# A nanobody against a fimbrial usher protein

We start with a 125-residue nanobody modelled against a fimbrial outer membrane usher protein from Enterobacteriaceae, possibly a single domain of it.

Target: MVQWVKAEFVTHVGYRVLFRVLNANGKPVPFGAIAAIQDASLADSGIVGDRGELYLSGLPEKGQVTLSWGENASTKCIFNYSLSTPESESGLIEQGVTCH

Starting nanobody: QVQLVESGGGSVQAGGSLRLSCAASGQSLSTMILGWFRQAPGKEREGVAALIPRKGKPYYADSVKGRFTVSLDNAKNTVYLQMNSLKPEDTALYYCAAFGVSYSRGSPAEITQYWGQGTQVTVSA

Modelled complex:
């Protein structure tokens, strides 16, 4: 079937990922750090919890995440991700990342 | 521009409760990411609770989970922190924060931050 590419949007659920985020020194990024995904709306934002845990949903297979918990360069970092880990039984991917 | 004003701090005995308020002007908080943070003397500022109004459950630090509740009243443009079963370890200056996220095609997301002045919570044994 030749697909129509009408102006209709196809909403894709995307991947659900629990990131375990460390800074360059190997310490967890602090609770409350705000995560923003490149080219995403506020609805796709997340918040780092304890132990650097960051739950994000609706993710494409690859992307970039900006973290910020202050206005100084030392309170910001960025990580790139690529989802090659099989989903768990719950459909949640878990992945450790280092944020620079 | 968003201005945030905290209130509701005070002194209370352990086991008591307080409700902090953070009233905002300038923009609707419902379009922002909202958080409560605290800083005790000699310690780094730490996150306590956070809320993305359009995304389900709030976030809580393990140290406050089950005792604190964050909520937003859209009509009053005010975010609250209900603090129950307070402990001396909860003594700190509490800050409200609001975060705006914007993006431009082909650029990293930009995060704008607004902070209140803080309200003191003191919990005596």
């Amino acid at each position: 079937m030749v697909q129509w590419v009408k102006a209709e949007f196809v909403t894709h659920v995307g991947y659900r990922v629990l990131f375990r985020v460390l800074n360059a020194n190997g310490k967890p990024v602090p609770f409350g750090a705000i995560a923003a995904i490149q080219d995403a709306s506020l609805a796709d934002s997340g918040i780092v919890g304890d132990r650097g845990e960051l739950y994000l949903s609706g993710l494409p297979e690859k992307g970039q995440v900006t973290l910020s918990w202050g206005e100084n360069a030392s309170t910001k970092c960025i990580f790139n991700y690529s989802l090659s880990t099989p989903e768990s039984e719950s459909g949640l991917i878990e992945q450790g990342v280092t944020c620079h | 521009q968003v201005q945030l004003v905290e209130s509701g701090g005070g002194s209370v005995q352990a086991g008591g409760s307080l409700r902090l308020s953070c009233a905002a002007s300038g923009q609707s908080l419902s379009t922002m990411i909202l958080g409560w943070f605290r800083q005790a003397p000699g310690k780094e500022r730490e996150g306590v609770a956070a809320l993305i109004p359009r995304k389900g459950k709030p976030y809580y630090a393990d140290s406050v989970k089950g005792r604190f509740t964050v909520s937003l009243d859209n009509a009053k443009n005010t975010v609250y922190l209900q603090m129950n079963s307070l402990k001396p370890e909860d003594t700190a200056l509490y800050y409200c924060a609001a975060f705006g996220v914007s993006y431009s095609r082909g650029s990293p997301a930009e995060i704008t931050q607004y902070w209140g002045q803080g309200t003191q919570v003191t919990v005596s044994a």

Numbering runs sequentially along each chain, without an antibody scheme. All structures and binding effects here are computed and would need experiments to confirm them.

The nanobody's Ile33, Phe99 and Ile111 gather around target Ile34, while Ile33 and CDR2 residues Ala50, Ile52 and Tyr59 cover target Ile47. CDR3 reaches the target's Ala36 to Leu42 stretch, and framework Asp62 forms a salt bridge with target Arg51. Each round makes substitutions in the reference, the best nanobody so far.

## Round 1: M32L+S107Y

M32L+S107Y is predicted to be tolerated, with no clear gain. Position 32 in CDR1 stays off the target, and position 107 in CDR3 only grazes target Gln38, whether serine or tyrosine. We keep the starting reference.

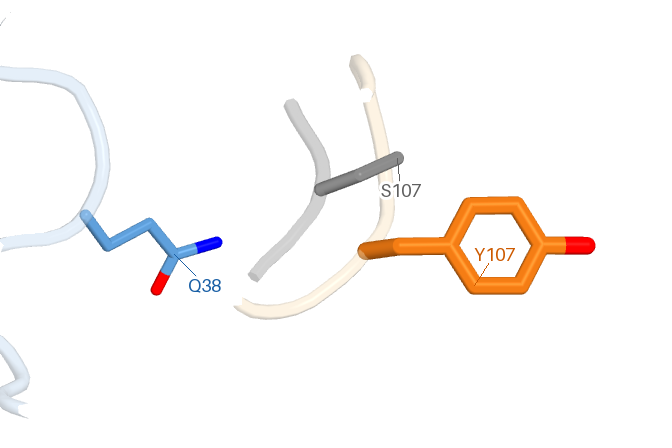
S107Y beside target Gln38, with the old side chain gray, the new one orange and the target blue. The close-ups each come from a single predicted structure, whose polar contacts are dashed; a bond that most other predictions lack is treated as absent in the text.

## Round 2: I33V+Y103A+S107K

I33V+Y103A+S107K leaves the modelled interaction about level, so the reference stays. The smaller Val33 still reaches target Ile34 and Ile47. Ala103 meets target Asp39 instead of Ala40, and Lys107 makes a backbone hydrogen bond with target Gln38.

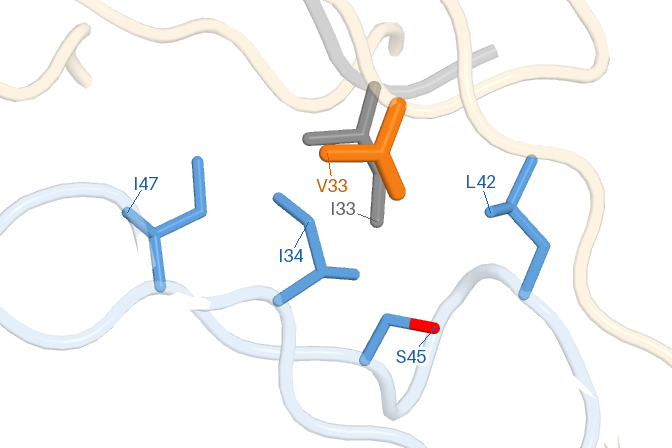
I33V with target Ile34, Leu42, Ser45 and Ile47.

## Round 3: I33V+I52W

I33V+I52W is predicted to be severely damaging and is dropped. No reliable binding geometry emerges. Since Val33 was just tolerated, suspicion falls on tryptophan, which may be too bulky where Ile52 lies against target Gly46 and Ile47.

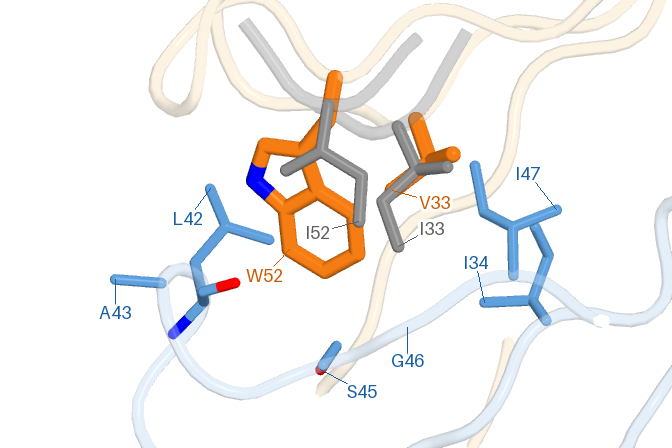
I52W and I33V with target Ile34, Gly46 and Ile47.

## Round 4: Y59F+Y103K

Y59F+Y103K performs much like the reference in silico and is not adopted. Phe59 still covers target Ile47, suggesting that the hydroxyl is dispensable here. Lys103 exchanges tyrosine's contact with target Ala40 for one with Ser41.

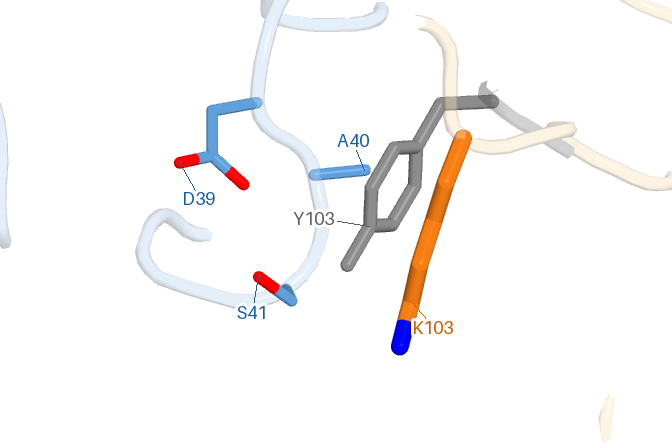
Y103K near target Asp39, Ala40 and Ser41.

## Round 5: F99L+R105L

F99L+R105L is strongly disfavored by the calculation, which cannot place this nanobody reliably. In the reference, which we keep, Phe99 rests on target Ile34 and Arg105 skims target Asp39. We cannot tell whether losing the ring, the charge or both is responsible.

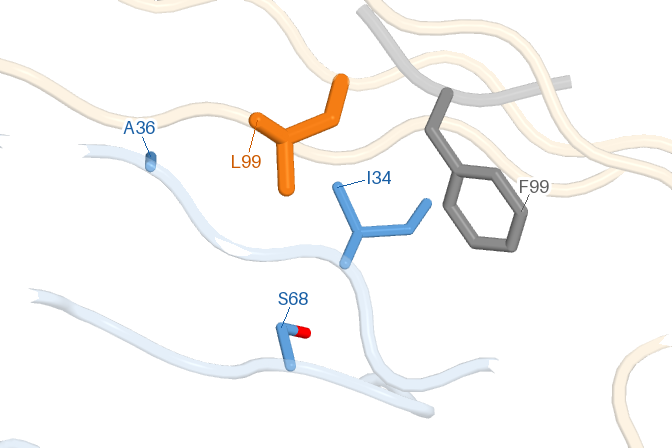
F99L with target Ile34, Ala36 and Ser68.

## Round 6: T31K+A109P

T31K+A109P is predicted to bind better and becomes the reference. Lys31 loses threonine's faint contact with target Leu42, and Pro109 lies against target Ala36, as alanine did. These contacts do not explain the gain, although proline may stiffen CDR3 in a useful shape.

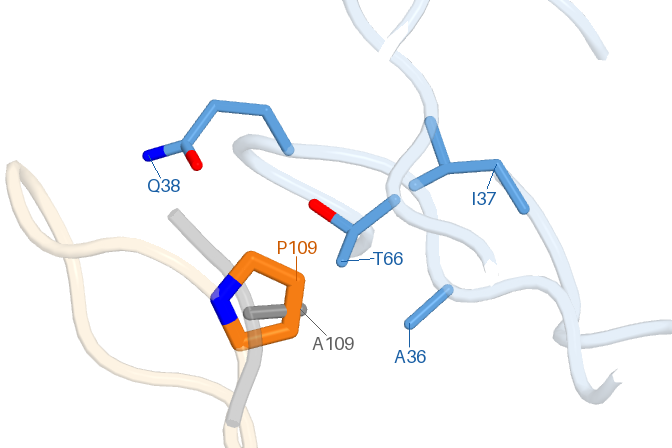
A109P with target Ala36, Ile37, Gln38 and Thr66.

## Round 7: R54V+S107Y

With R54V+S107Y, the modelled interaction gets much stronger, and we carry both forward. Arg54 in CDR2 had no lasting contact, whereas Val54 settles against Leu42 and Ala43 in a target helix. Nearby, the nanobody's Ile33 gains target Leu42 and Ile52 gains target Ser45.

Tyr107 gives up serine's backbone hydrogen bond with target Gln38 and sits at the edge. The new hydrophobic contact is therefore the likelier explanation, though neither substitution is tested alone.

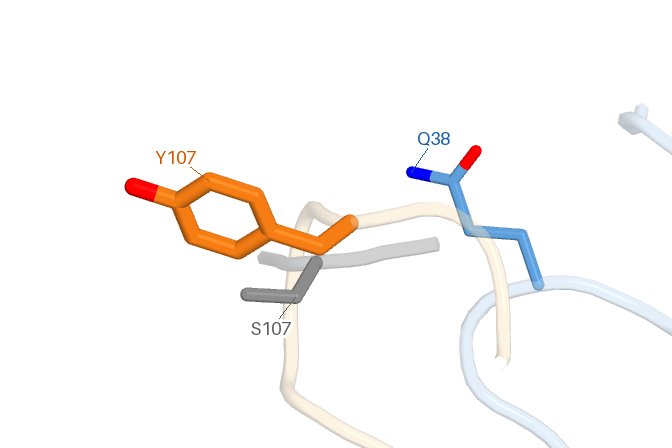
S107Y next to target Gln38.

## Round 8: F99Y+I111V

F99Y+I111V is predicted to be tolerated, without displacing the reference. Tyr99 keeps a ring against target Ile34. The shorter Val111 loses that residue but retains target Ser68.

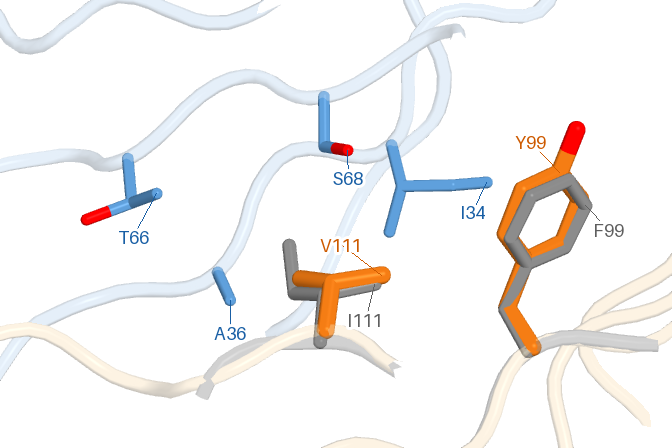
I111V and F99Y with target Ile34, Ala36, Thr66 and Ser68.

## Round 9: M32V+Y103K

M32V+Y103K underperforms badly in silico and is set aside. Position 32 remains marginal, so look at Tyr103. In this reference it lies along target Ala40 to Leu42, hydrogen bonding to Ser45 and the backbone of Ser41 and Leu42. Lys103 touches target Asp39 to Ser41 without those bonds.

Lysine was tolerated here in round 4, when tyrosine did less. The cost of a substitution seems to depend on the surrounding design.

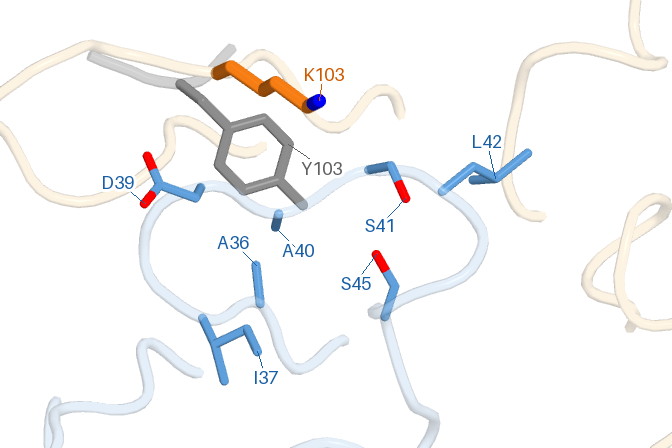
Y103K with target Asp39 to Leu42 and Ser45.

## Round 10: K31W+Y103D+Y107R

K31W+Y103D+Y107R is predicted to bind far worse, leaving the reference unchanged. Trp31 only brushes target Leu42, and Arg107 adds a backbone hydrogen bond with target Gln38. Asp103, however, loses hold of the target altogether. A short carboxylate is plausibly a poor substitute for a ring beside leucine and backbone carbonyls.

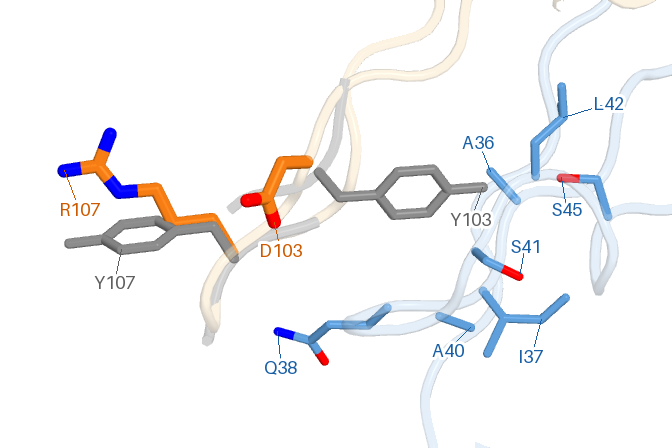
Y103D and Y107R with target Gln38, Ala40, Ser41, Leu42 and Ser45.

## Round 11: F99G+Y103K+G106V

The calculation disfavors F99G+Y103K+G106V, so we move on without it. Gly99 hardly reaches target Ile34, and Lys103 retains only target Ala40. Gly106 made backbone hydrogen bonds with target Gln38 and Asp39, but valine keeps only the Gln38 bond. Any of these losses could contribute.

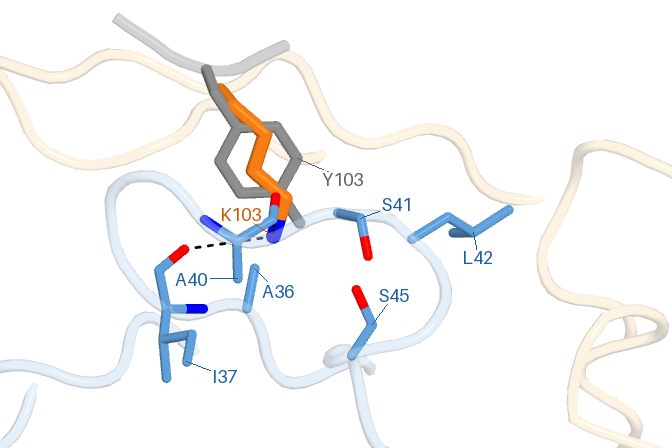
Y103K with target Ala40, Ser41, Leu42 and Ser45.

## Round 12: V101I+R105P

V101I+R105P makes little difference to predicted binding, and the reference stands. Ile101 contacts target Ala36 instead of Leu42, while Pro105 stays as peripheral to target Asp39 as arginine was. Arginine appears dispensable in this setting.

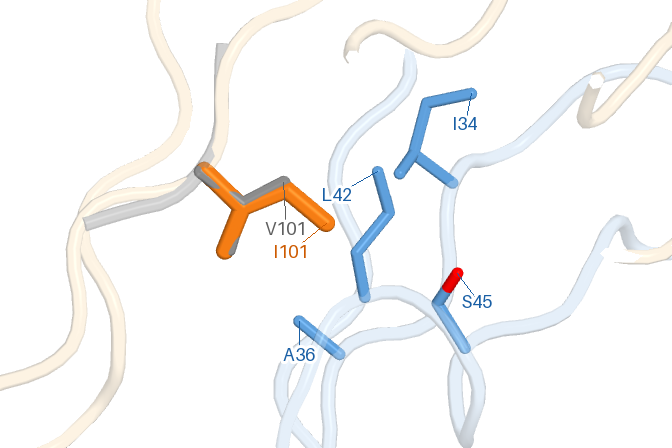
V101I with target Ile34, Ala36, Leu42 and Ser45.

## Round 13: Y59F+F99Y+G106W

The modelled interaction gets weaker with Y59F+F99Y+G106W, which we discard. Phe59 keeps target Phe31 and Ile47, Tyr99 keeps target Ile34, and both substitutions were tolerated earlier. That points toward Trp106, which loses glycine's backbone hydrogen bonds with target Gln38 and Asp39, perhaps by distorting the loop.

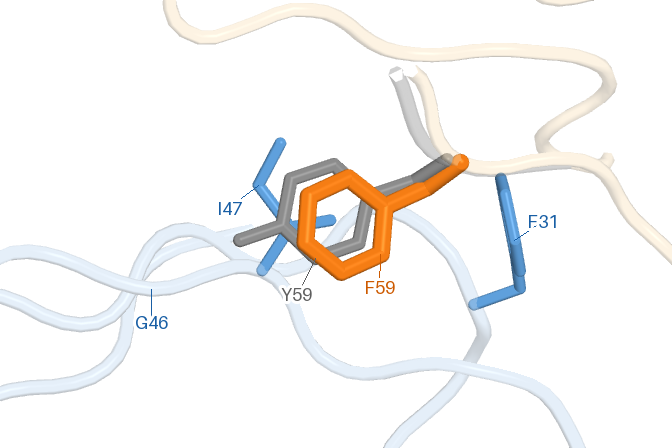
Y59F with target Phe31, Gly46 and Ile47.

## Round 14: S28P+G100E+Q113S

S28P+G100E+Q113S is predicted to be advantageous and gives us a new reference. Positions 28 and 100 make no stable contact before or after, and Ser113 surrenders glutamine's hydrogen bonds to target Ser68 and the Gly70 backbone. Meanwhile, the nanobody's Phe99 gains target Trp69 and Ile111 gains target Thr66. The benefit may be indirect, and we cannot assign it to one substitution.

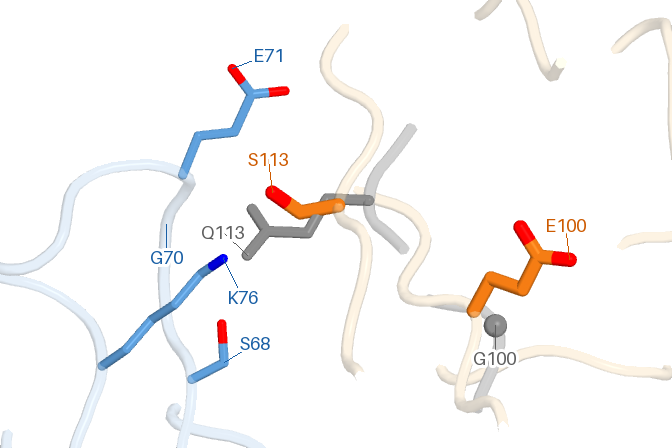
Q113S and G100E with target Ser68, Gly70, Glu71 and Lys76.

## Round 15: Y103S+G106M+S113G

Y103S+G106M+S113G is predicted to be highly damaging and is not kept. Ser103 hydrogen bonds to the target backbone at Ile37, Asp39 and Ala40, but gives up the ring's contact with Ala40 to Leu42. Met106 loses glycine's backbone bonds, and Gly113 loses a light touch on target Gly70 and Glu71. The new hydrogen bonds apparently cannot compensate.

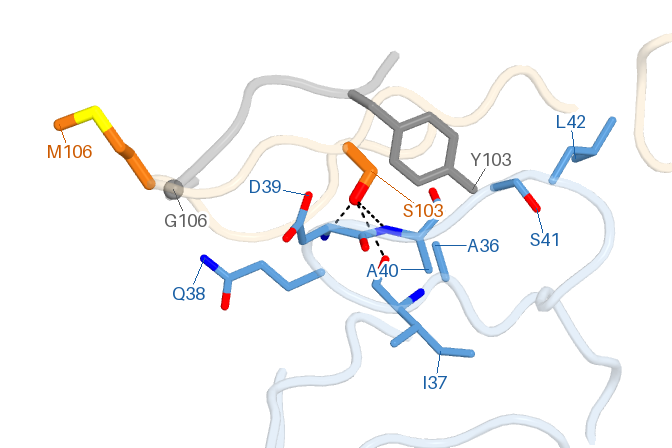
Y103S and G106M along target Ala36 to Leu42.

## Round 16: Y59D+G106R

Y59D+G106R underperforms in silico, so the reference holds. Asp59 still meets target Phe31 and Ile47, but puts a charge against hydrophobic side chains. Arg106 keeps the backbone bond with target Gln38 and loses the one with Asp39. Either could account for the decline.

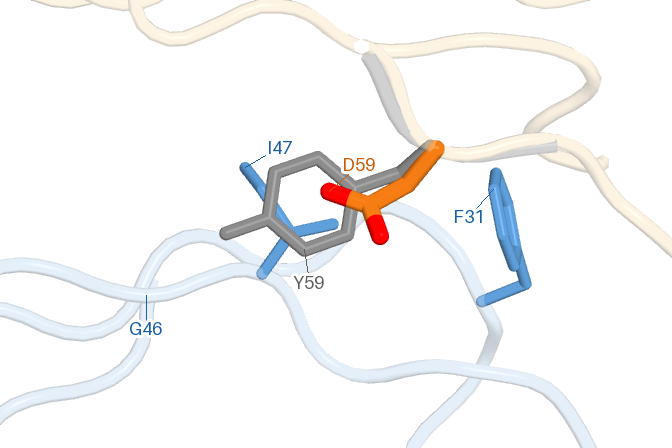
Y59D with target Phe31, Gly46 and Ile47.

## What the predictions favor

The best design comes from round 14 and is predicted to bind far better than the start, with a confidently modelled interface. It carries S28P+T31K+R54V+G100E+S107Y+A109P+Q113S.

Final nanobody: QVQLVESGGGSVQAGGSLRLSCAASGQPLSKMILGWFRQAPGKEREGVAALIPVKGKPYYADSVKGRFTVSLDNAKNTVYLQMNSLKPEDTALYYCAAFEVSYSRGYPPEITSYWGQGTQVTVSA

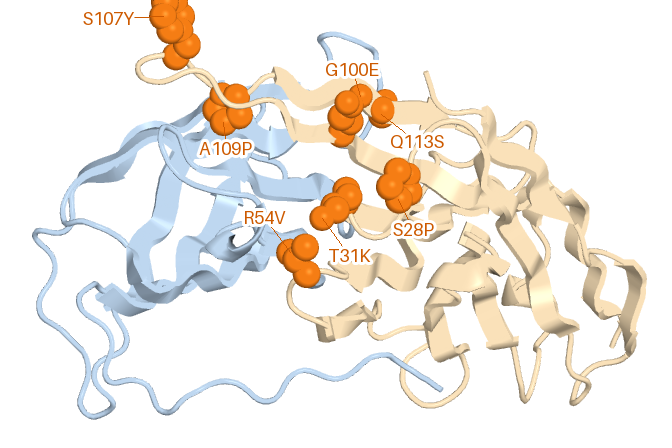
The final complex, with the target pale blue, the nanobody pale orange and side chains that differ from the start as orange spheres.

The predictions favor hydrophobic cover for target Ile34, Leu42 and Ile47. On the nanobody, that means compact aliphatic side chains at 33, 52, 101 and 111, rings at 59 and 99, and valine at 54 against the target helix. Nanobody Asp62 keeps its salt bridge with target Arg51, though we never vary it.

Along target Ala36 to Leu42, the calculations favor nanobody Tyr103 for its ring and hydrogen bonds, Gly106 for close backbone pairing, and Pro109. Once those contacts are established, every variant replacing Tyr103 or Gly106 is predicted to bind worse, though always alongside other substitutions. The models also argue against tryptophan at 52 and, more tentatively, leucine at 99 or aspartate at 59. For this target, they favor well-fitted hydrophobic side chains and a CDR3 that can follow the target's backbone closely.